Student: The target is the putative catalytic core domain of a MazG NTP pyrophosphohydrolase from a Prolixibacteraceae bacterium: METVAVEGKSLNQLSELCHSIAKEKGFWDEKRNIGEALMLVVTELAEAMEAHRKQDDANFKEELADTFIRLLDLCGGLGIDIEEEIHQKTLVNKKRPYKHGKIC

The starting nanobody, numbered sequentially, is: QVQLVESGGGLVQPGGRLRLSCAASGFTDKIQLMQWYRQSPGTERELVAAIVILTGVTDYGDSVKGRFTISRDNAKTTVYLEMNSLKPEDTATYYCSAHTKQNQYWGRGTQVTVSS

All structures and binding effects here are computed, not measured.

What happens to predicted binding with Lys30→Ser + His99→Tyr + Asn103→Asp in the nanobody? Lys30 salt-bridges target Glu50, His99 hydrogen-bonds to Glu36 and touches Leu40, and Asn103 has no stable partner.

Tutor: It's roughly unchanged, so the template stays. Ser30 loses the bridge, Tyr99 keeps His99's contacts and also packs against Glu36, and Asp103 remains unengaged. The effects may be small or may cancel.

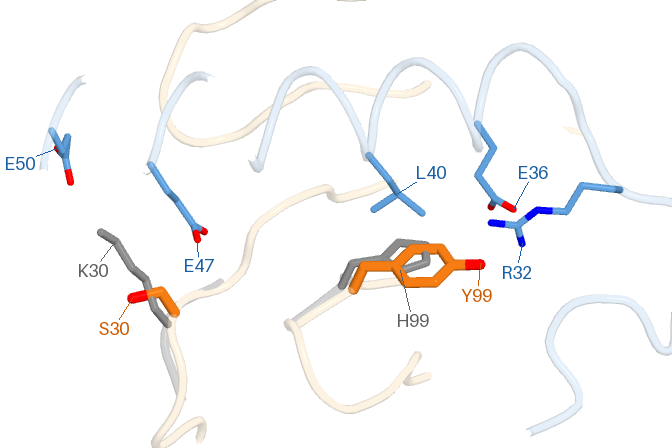
His99→Tyr and Lys30→Ser (old side chains gray, new orange), with target Arg32, Glu36, Leu40, Glu47 and Glu50 in blue. Each close-up shows one of several predicted models, with close polar atoms joined by dashes; some don't hold up in repeat predictions, and the text doesn't count them.

Student: CDR3's Gln104 hydrogen-bonds to target Glu36. Describe the change in predicted affinity from Gln104→Asn.

Tutor: It holds steady, and we keep the template. The shorter Asn loses that bond, which suggests it contributes little.

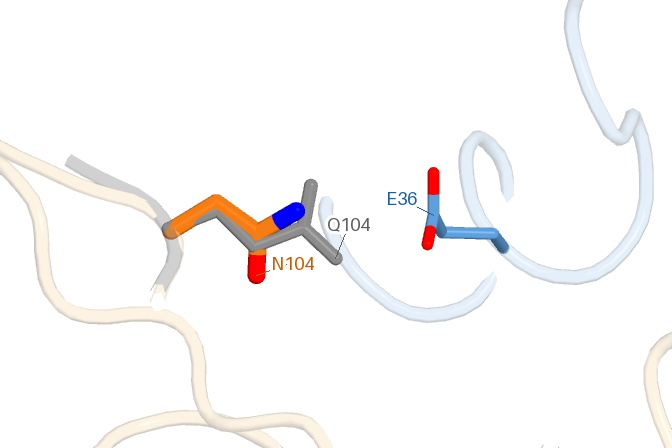
Gln104→Asn, with target Glu36.

Student: CDR1's Gln32 lies against target Thr43 and Glu47, hydrogen-bonding to the latter. Does Gln32→Arg affect binding?

Tutor: It seems to: predicted binding improves greatly, making this the template. Arg32 keeps the packing and salt-bridges Glu44 and Glu63, while Glu47 trades its bridge with binder Lys101 for one with Lys30. A long, positive side chain probably suits this acidic cluster.

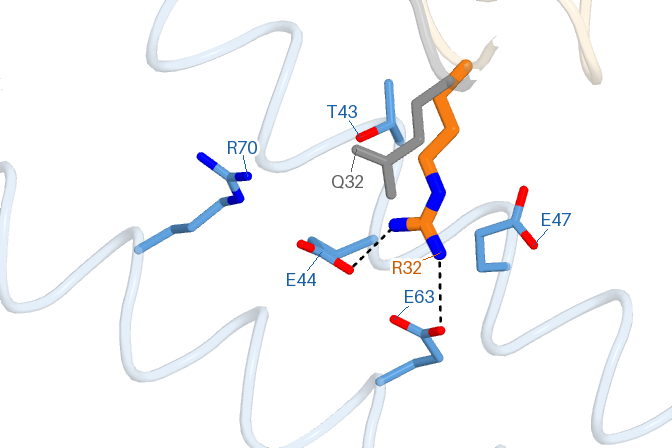
Gln32→Arg, with target Thr43, Glu44, Glu47, Glu63 and Arg70.

Student: How does Arg32→His + Leu33→Asn + Thr58→Ile stack up? Arg32 holds those bridges, Leu33 contacts target Met39 and Leu40, and Thr58 grazes Met39.

Tutor: Far behind the template in the predictions, with no reliable bound arrangement to inspect. Losing both the charge and a hydrophobic contact is a plausible cause.

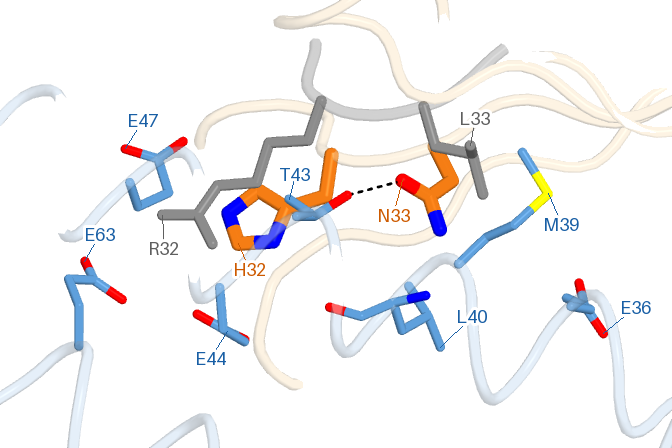
Arg32→His and Leu33→Asn, with target Glu36, Met39, Leu40, Thr43, Glu44, Glu47 and Glu63.

Student: What happens with Arg32→Asn + Leu54→Ala + Val57→Phe? Besides Arg32's bridges, this involves CDR2, where Leu54 rests on target Ala46 and Glu50, and Val57 on Met39.

Tutor: Predicted binding gets much weaker. Asn32 touches only Thr43 and Ala54 loses hold, while Phe57 still meets Met39. The two shortened side chains are the likely culprits.

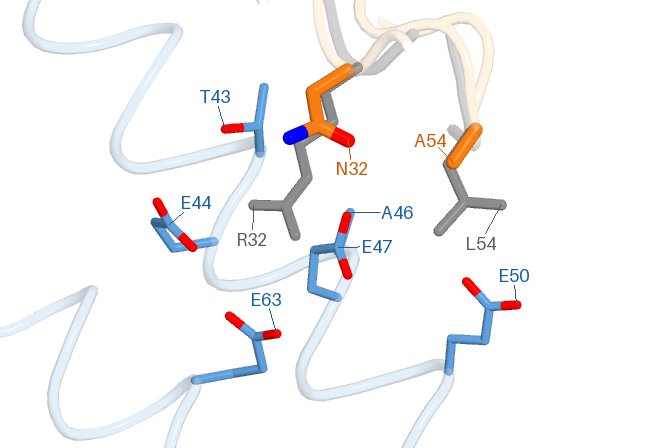
Arg32→Asn and Leu54→Ala, with target Thr43, Glu44, Ala46, Glu47, Glu50 and Glu63.

Student: Describe the effect of Arg32→Leu + Ile51→Val + Gln104→Arg. Arg32 both packs and bridges, Ile51 brushes target Met39, and Gln104 bonds to Glu36.

Tutor: Predicted affinity falls. Leu32 preserves the packing on Thr43 and Glu47 but cannot form salt bridges. Val51 still brushes Met39, and Arg104 gains a bridge to Glu36. Packing alone seems insufficient at position 32.

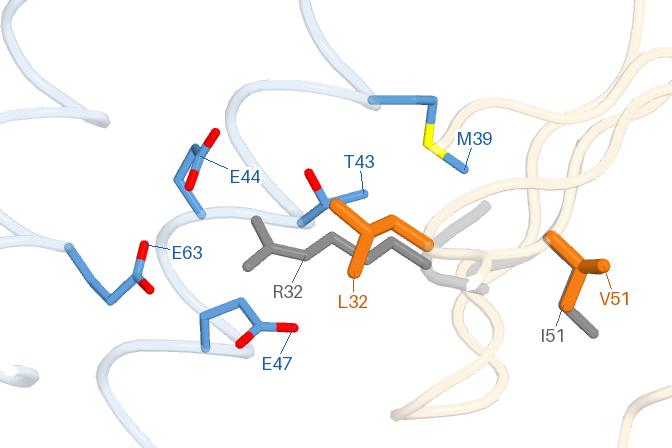
Arg32→Leu and Ile51→Val, with target Met39, Thr43, Glu44, Glu47 and Glu63.

Student: Gln35 hydrogen-bonds to target Glu36, while Val57 and Asp59 touch Met39. Does Gln35→Arg + Val57→Arg + Asp59→Tyr affect binding?

Tutor: Apparently so: predicted binding weakens sharply. Arg35 bridges Glu36 and Tyr59 contacts target Gly35 and Met39, but Arg57 hardly reaches Met39, and binder Lys30 loses Glu50. Three larger residues may crowd this patch, and charge probably suits Met39 poorly.

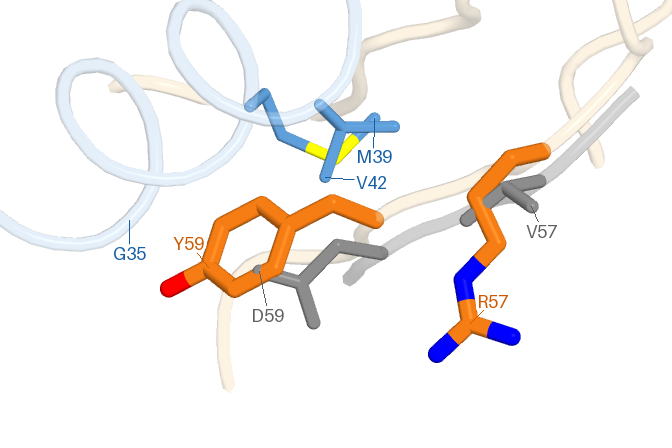
Asp59→Tyr and Val57→Arg, with target Gly35, Met39 and Val42.

Student: How does Arg32→Asn + Gln35→Arg + Val52→Ala compare? Arg32 bridges the acidic cluster, Gln35 bonds to target Glu36, and Val52 sits on Met39, Val42 and Thr43.

Tutor: It's predicted far behind, and no convincing complex emerges. Removing the bridges while shrinking a central hydrophobic residue could explain that, though the substitutions can't be separated.

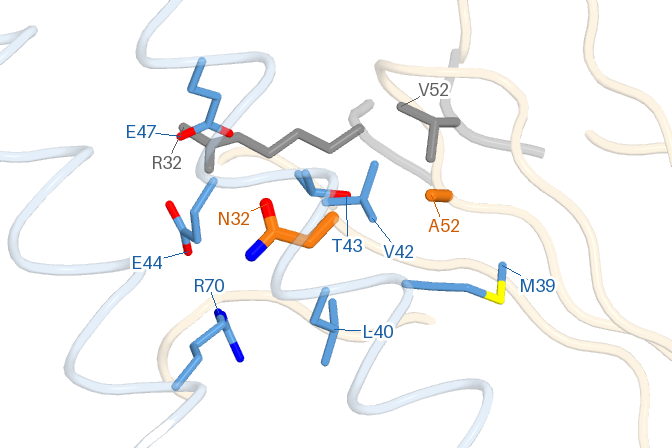
Arg32→Asn and Val52→Ala, with target Met39, Leu40, Val42, Thr43, Glu44, Glu47 and Arg70.

Student: And what happens with Val52→Met alone, on that same patch?

Tutor: Predicted binding gets weaker. Met52 touches the same three residues and binder Lys101 gains a backbone hydrogen bond with target Arg70, but Val57 comes off Met39. The longer side chain may displace its neighbour.

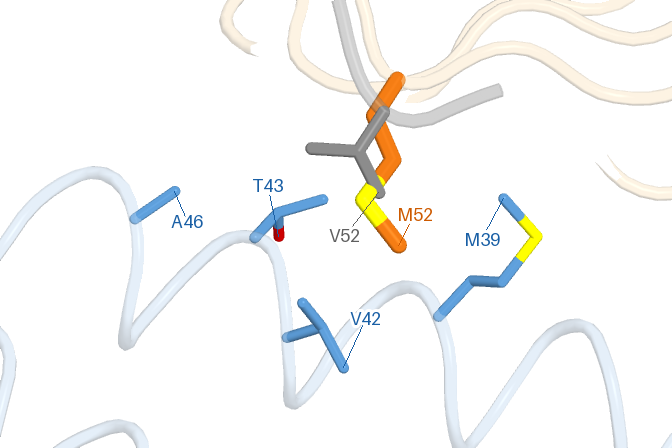
Val52→Met, with target Met39, Val42, Thr43 and Ala46.

Student: Describe the effect of Thr55→Asn + His99→Phe + Gln104→Arg. Thr55 skims target Ala46, His99 and Gln104 bond to Glu36, and His99 also touches Leu40.

Tutor: Predicted affinity rises, and this mutant becomes the template. Phe99 packs against Glu36 and Leu40, Arg104 bridges Glu36, and Asn55 skims Val42 and Ala46. Binder Arg32 adds a bridge to Glu47 and Lys101 bonds to Arg70, while Lys30 loses its bridges. Phe and Arg may usefully divide the hydrophobic and polar work, but neither is tested alone.

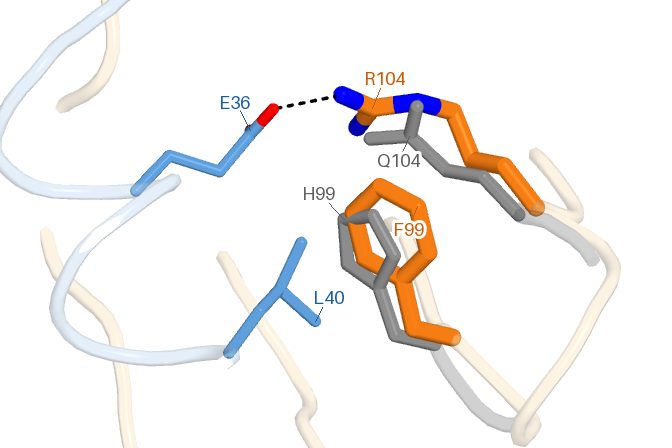
His99→Phe and Gln104→Arg, with target Glu36 and Leu40.

Student: Does Leu33→Ile + Leu54→Val + Thr58→Val affect binding? Leu33 covers target Met39 and Leu40, Leu54 meets Ala46 and Glu47, and Thr58 grazes Met39.

Tutor: It seems to: predicted binding weakens greatly. Ile33 adds Thr43, but Val54 keeps only Ala46, Val58 loses contact, and binder Gln35 and Val57 lose packing. Shape and reach probably matter as well as hydrophobicity.

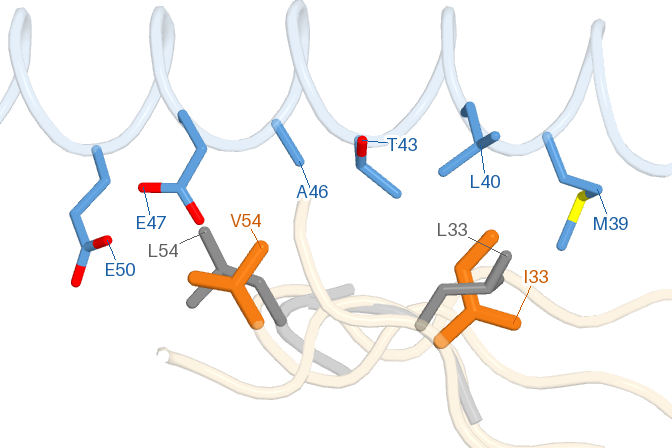
Leu33→Ile and Leu54→Val, with target Met39, Leu40, Thr43, Ala46, Glu47 and Glu50.

Student: How does Val52→Asn + Leu54→Arg + Lys101→Asn stack up? Val52 and Leu54 pack along the target helix, and Lys101 bridges Glu44, Glu63 and Asp66.

Tutor: Far behind in the predictions, without a dependable binding position. Two hydrophobic contacts turn polar and a well-placed charge disappears, and any of these could be responsible.

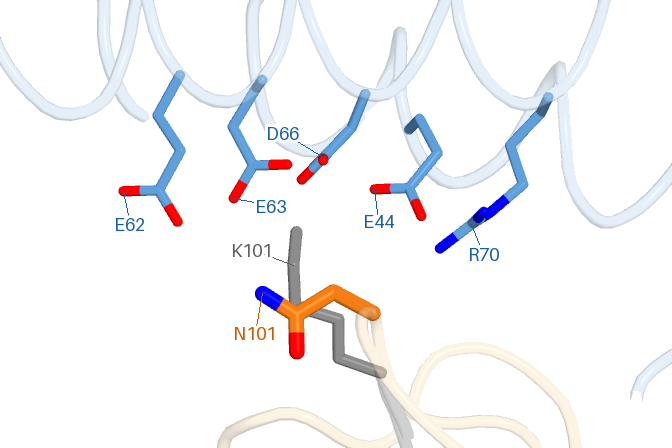
Lys101→Asn, with target Glu44, Glu62, Glu63, Asp66 and Arg70.

Student: What happens with Asp59→Ser + Gln102→Tyr + Asn103→Asp? Asp59 touches target Met39, and the other two have no lasting contacts.

Tutor: Predicted binding improves, so this becomes the template. Ser59 stays on Met39, Tyr102 reaches Phe27 in a target loop, and Asp103 stays free. Binder Leu54, Asn55 and Val57 gain packing too. The aromatic contact may help, as may removing a negative charge near an acidic surface.

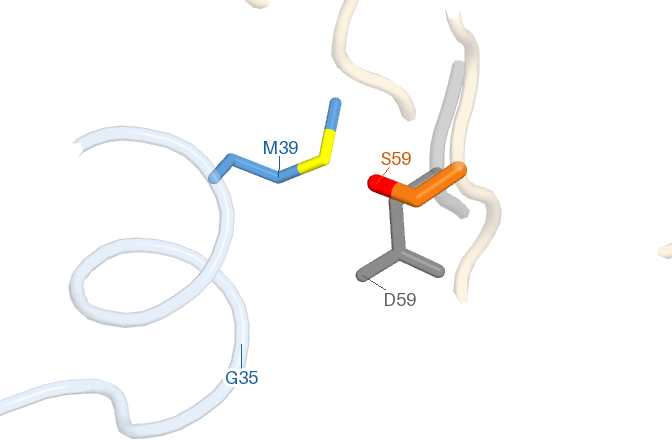
Asp59→Ser, with target Gly35 and Met39.

Student: Phe99 lies against target Glu36 and Leu40. Describe the effect of Phe99→Pro.

Tutor: Predicted affinity falls steeply. Pro99 scarcely reaches either, and binder Lys101 loses its bridges to Glu44 and Glu63. Proline probably both leaves a gap and distorts CDR3.

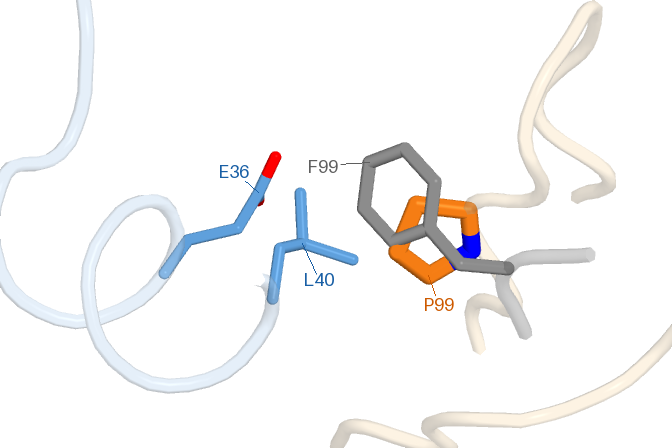
Phe99→Pro, with target Glu36 and Leu40.

Student: Gln35 packs against and hydrogen-bonds to target Glu36. Does Gln35→Tyr affect binding?

Tutor: It appears to: predicted binding weakens. Tyr35 bonds to the backbone of target Gly35 and Glu36, but binder Leu33 loses Thr43, Val57 loses Met39, and Arg32 nears the like-charged target Arg70. The bulky ring may shift the fit.

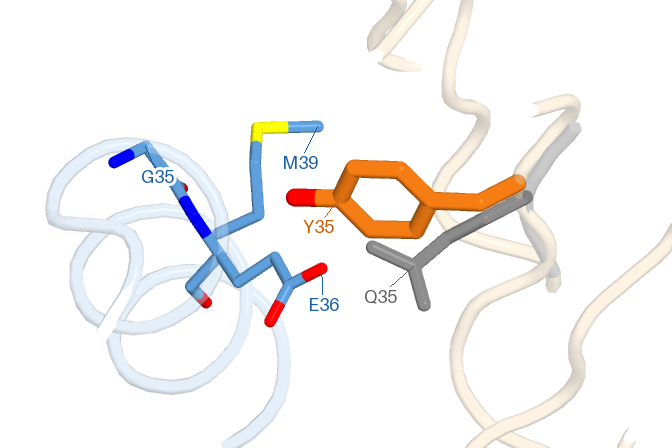
Gln35→Tyr, with target Gly35, Glu36 and Met39.

Student: How does Leu33→Thr + Phe99→Ser + Tyr102→Thr compare? Leu33 contacts target Met39, Leu40 and Thr43, Phe99 contacts Glu36 and Leu40, and Tyr102 contacts Phe27.

Tutor: It's predicted far behind, with no trustworthy complex. Small polar replacements probably strip away too much packing.

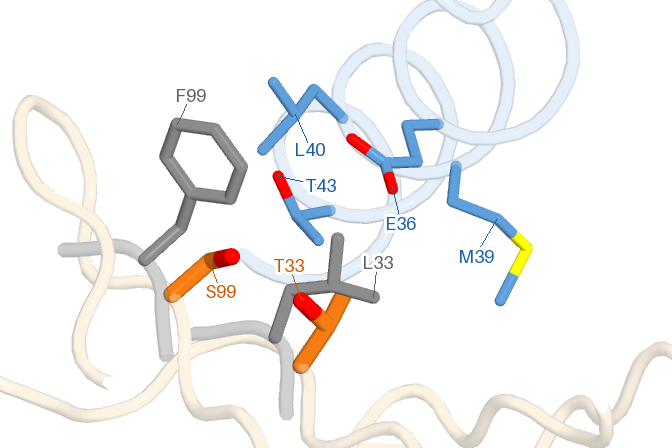
Leu33→Thr and Phe99→Ser, with target Glu36, Met39, Leu40 and Thr43.

Student: Which design comes out best?

Tutor: The one carrying Gln32→Arg + Thr55→Asn + Asp59→Ser + His99→Phe + Gln102→Tyr + Asn103→Asp + Gln104→Arg. It is predicted to bind far better than the start, with a confidently modelled interface: QVQLVESGGGLVQPGGRLRLSCAASGFTDKIRLMQWYRQSPGTERELVAAIVILNGVTSYGDSVKGRFTISRDNAKTTVYLEMNSLKPEDTATYYCSAFTKYDRYWGRGTQVTVSS

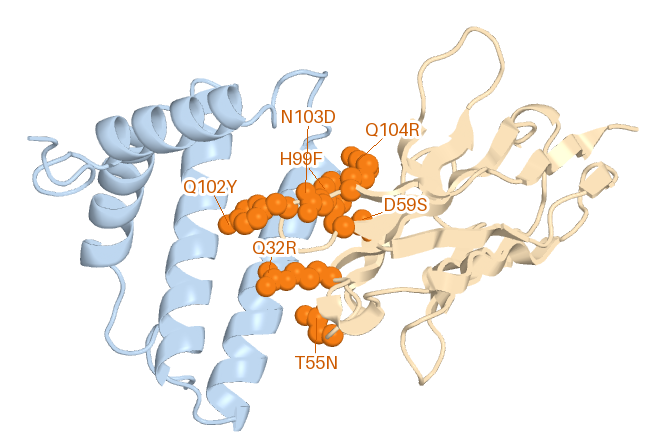
The final complex, with the target pale blue, the binder pale orange and the changed side chains as orange spheres.

Student: So what does this target want from a binder?

Tutor: The predictions favor long, positive side chains at binder positions 32 and 101, facing target Glu44, Glu47, Glu63 and Asp66. Arg32 is the one gain shown by a single substitution.

They also favor close-fitting hydrophobic residues along the helix from target Met39 to Ala46: binder Leu33, Val52, Leu54 and Val57, with a ring such as Phe99 over Leu40. Target Glu36 takes polar partners in binder Gln35, Tyr37 and Arg104. Ser59 and Tyr102 belong to a favorable combination, though their separate contributions are unknown.

They argue against losing the charge at 32, adding bulk at 35 or 52, proline at 99, and combinations that shrink the packing residues or make them polar. Extra salt bridges aren't enough when the surrounding fit suffers.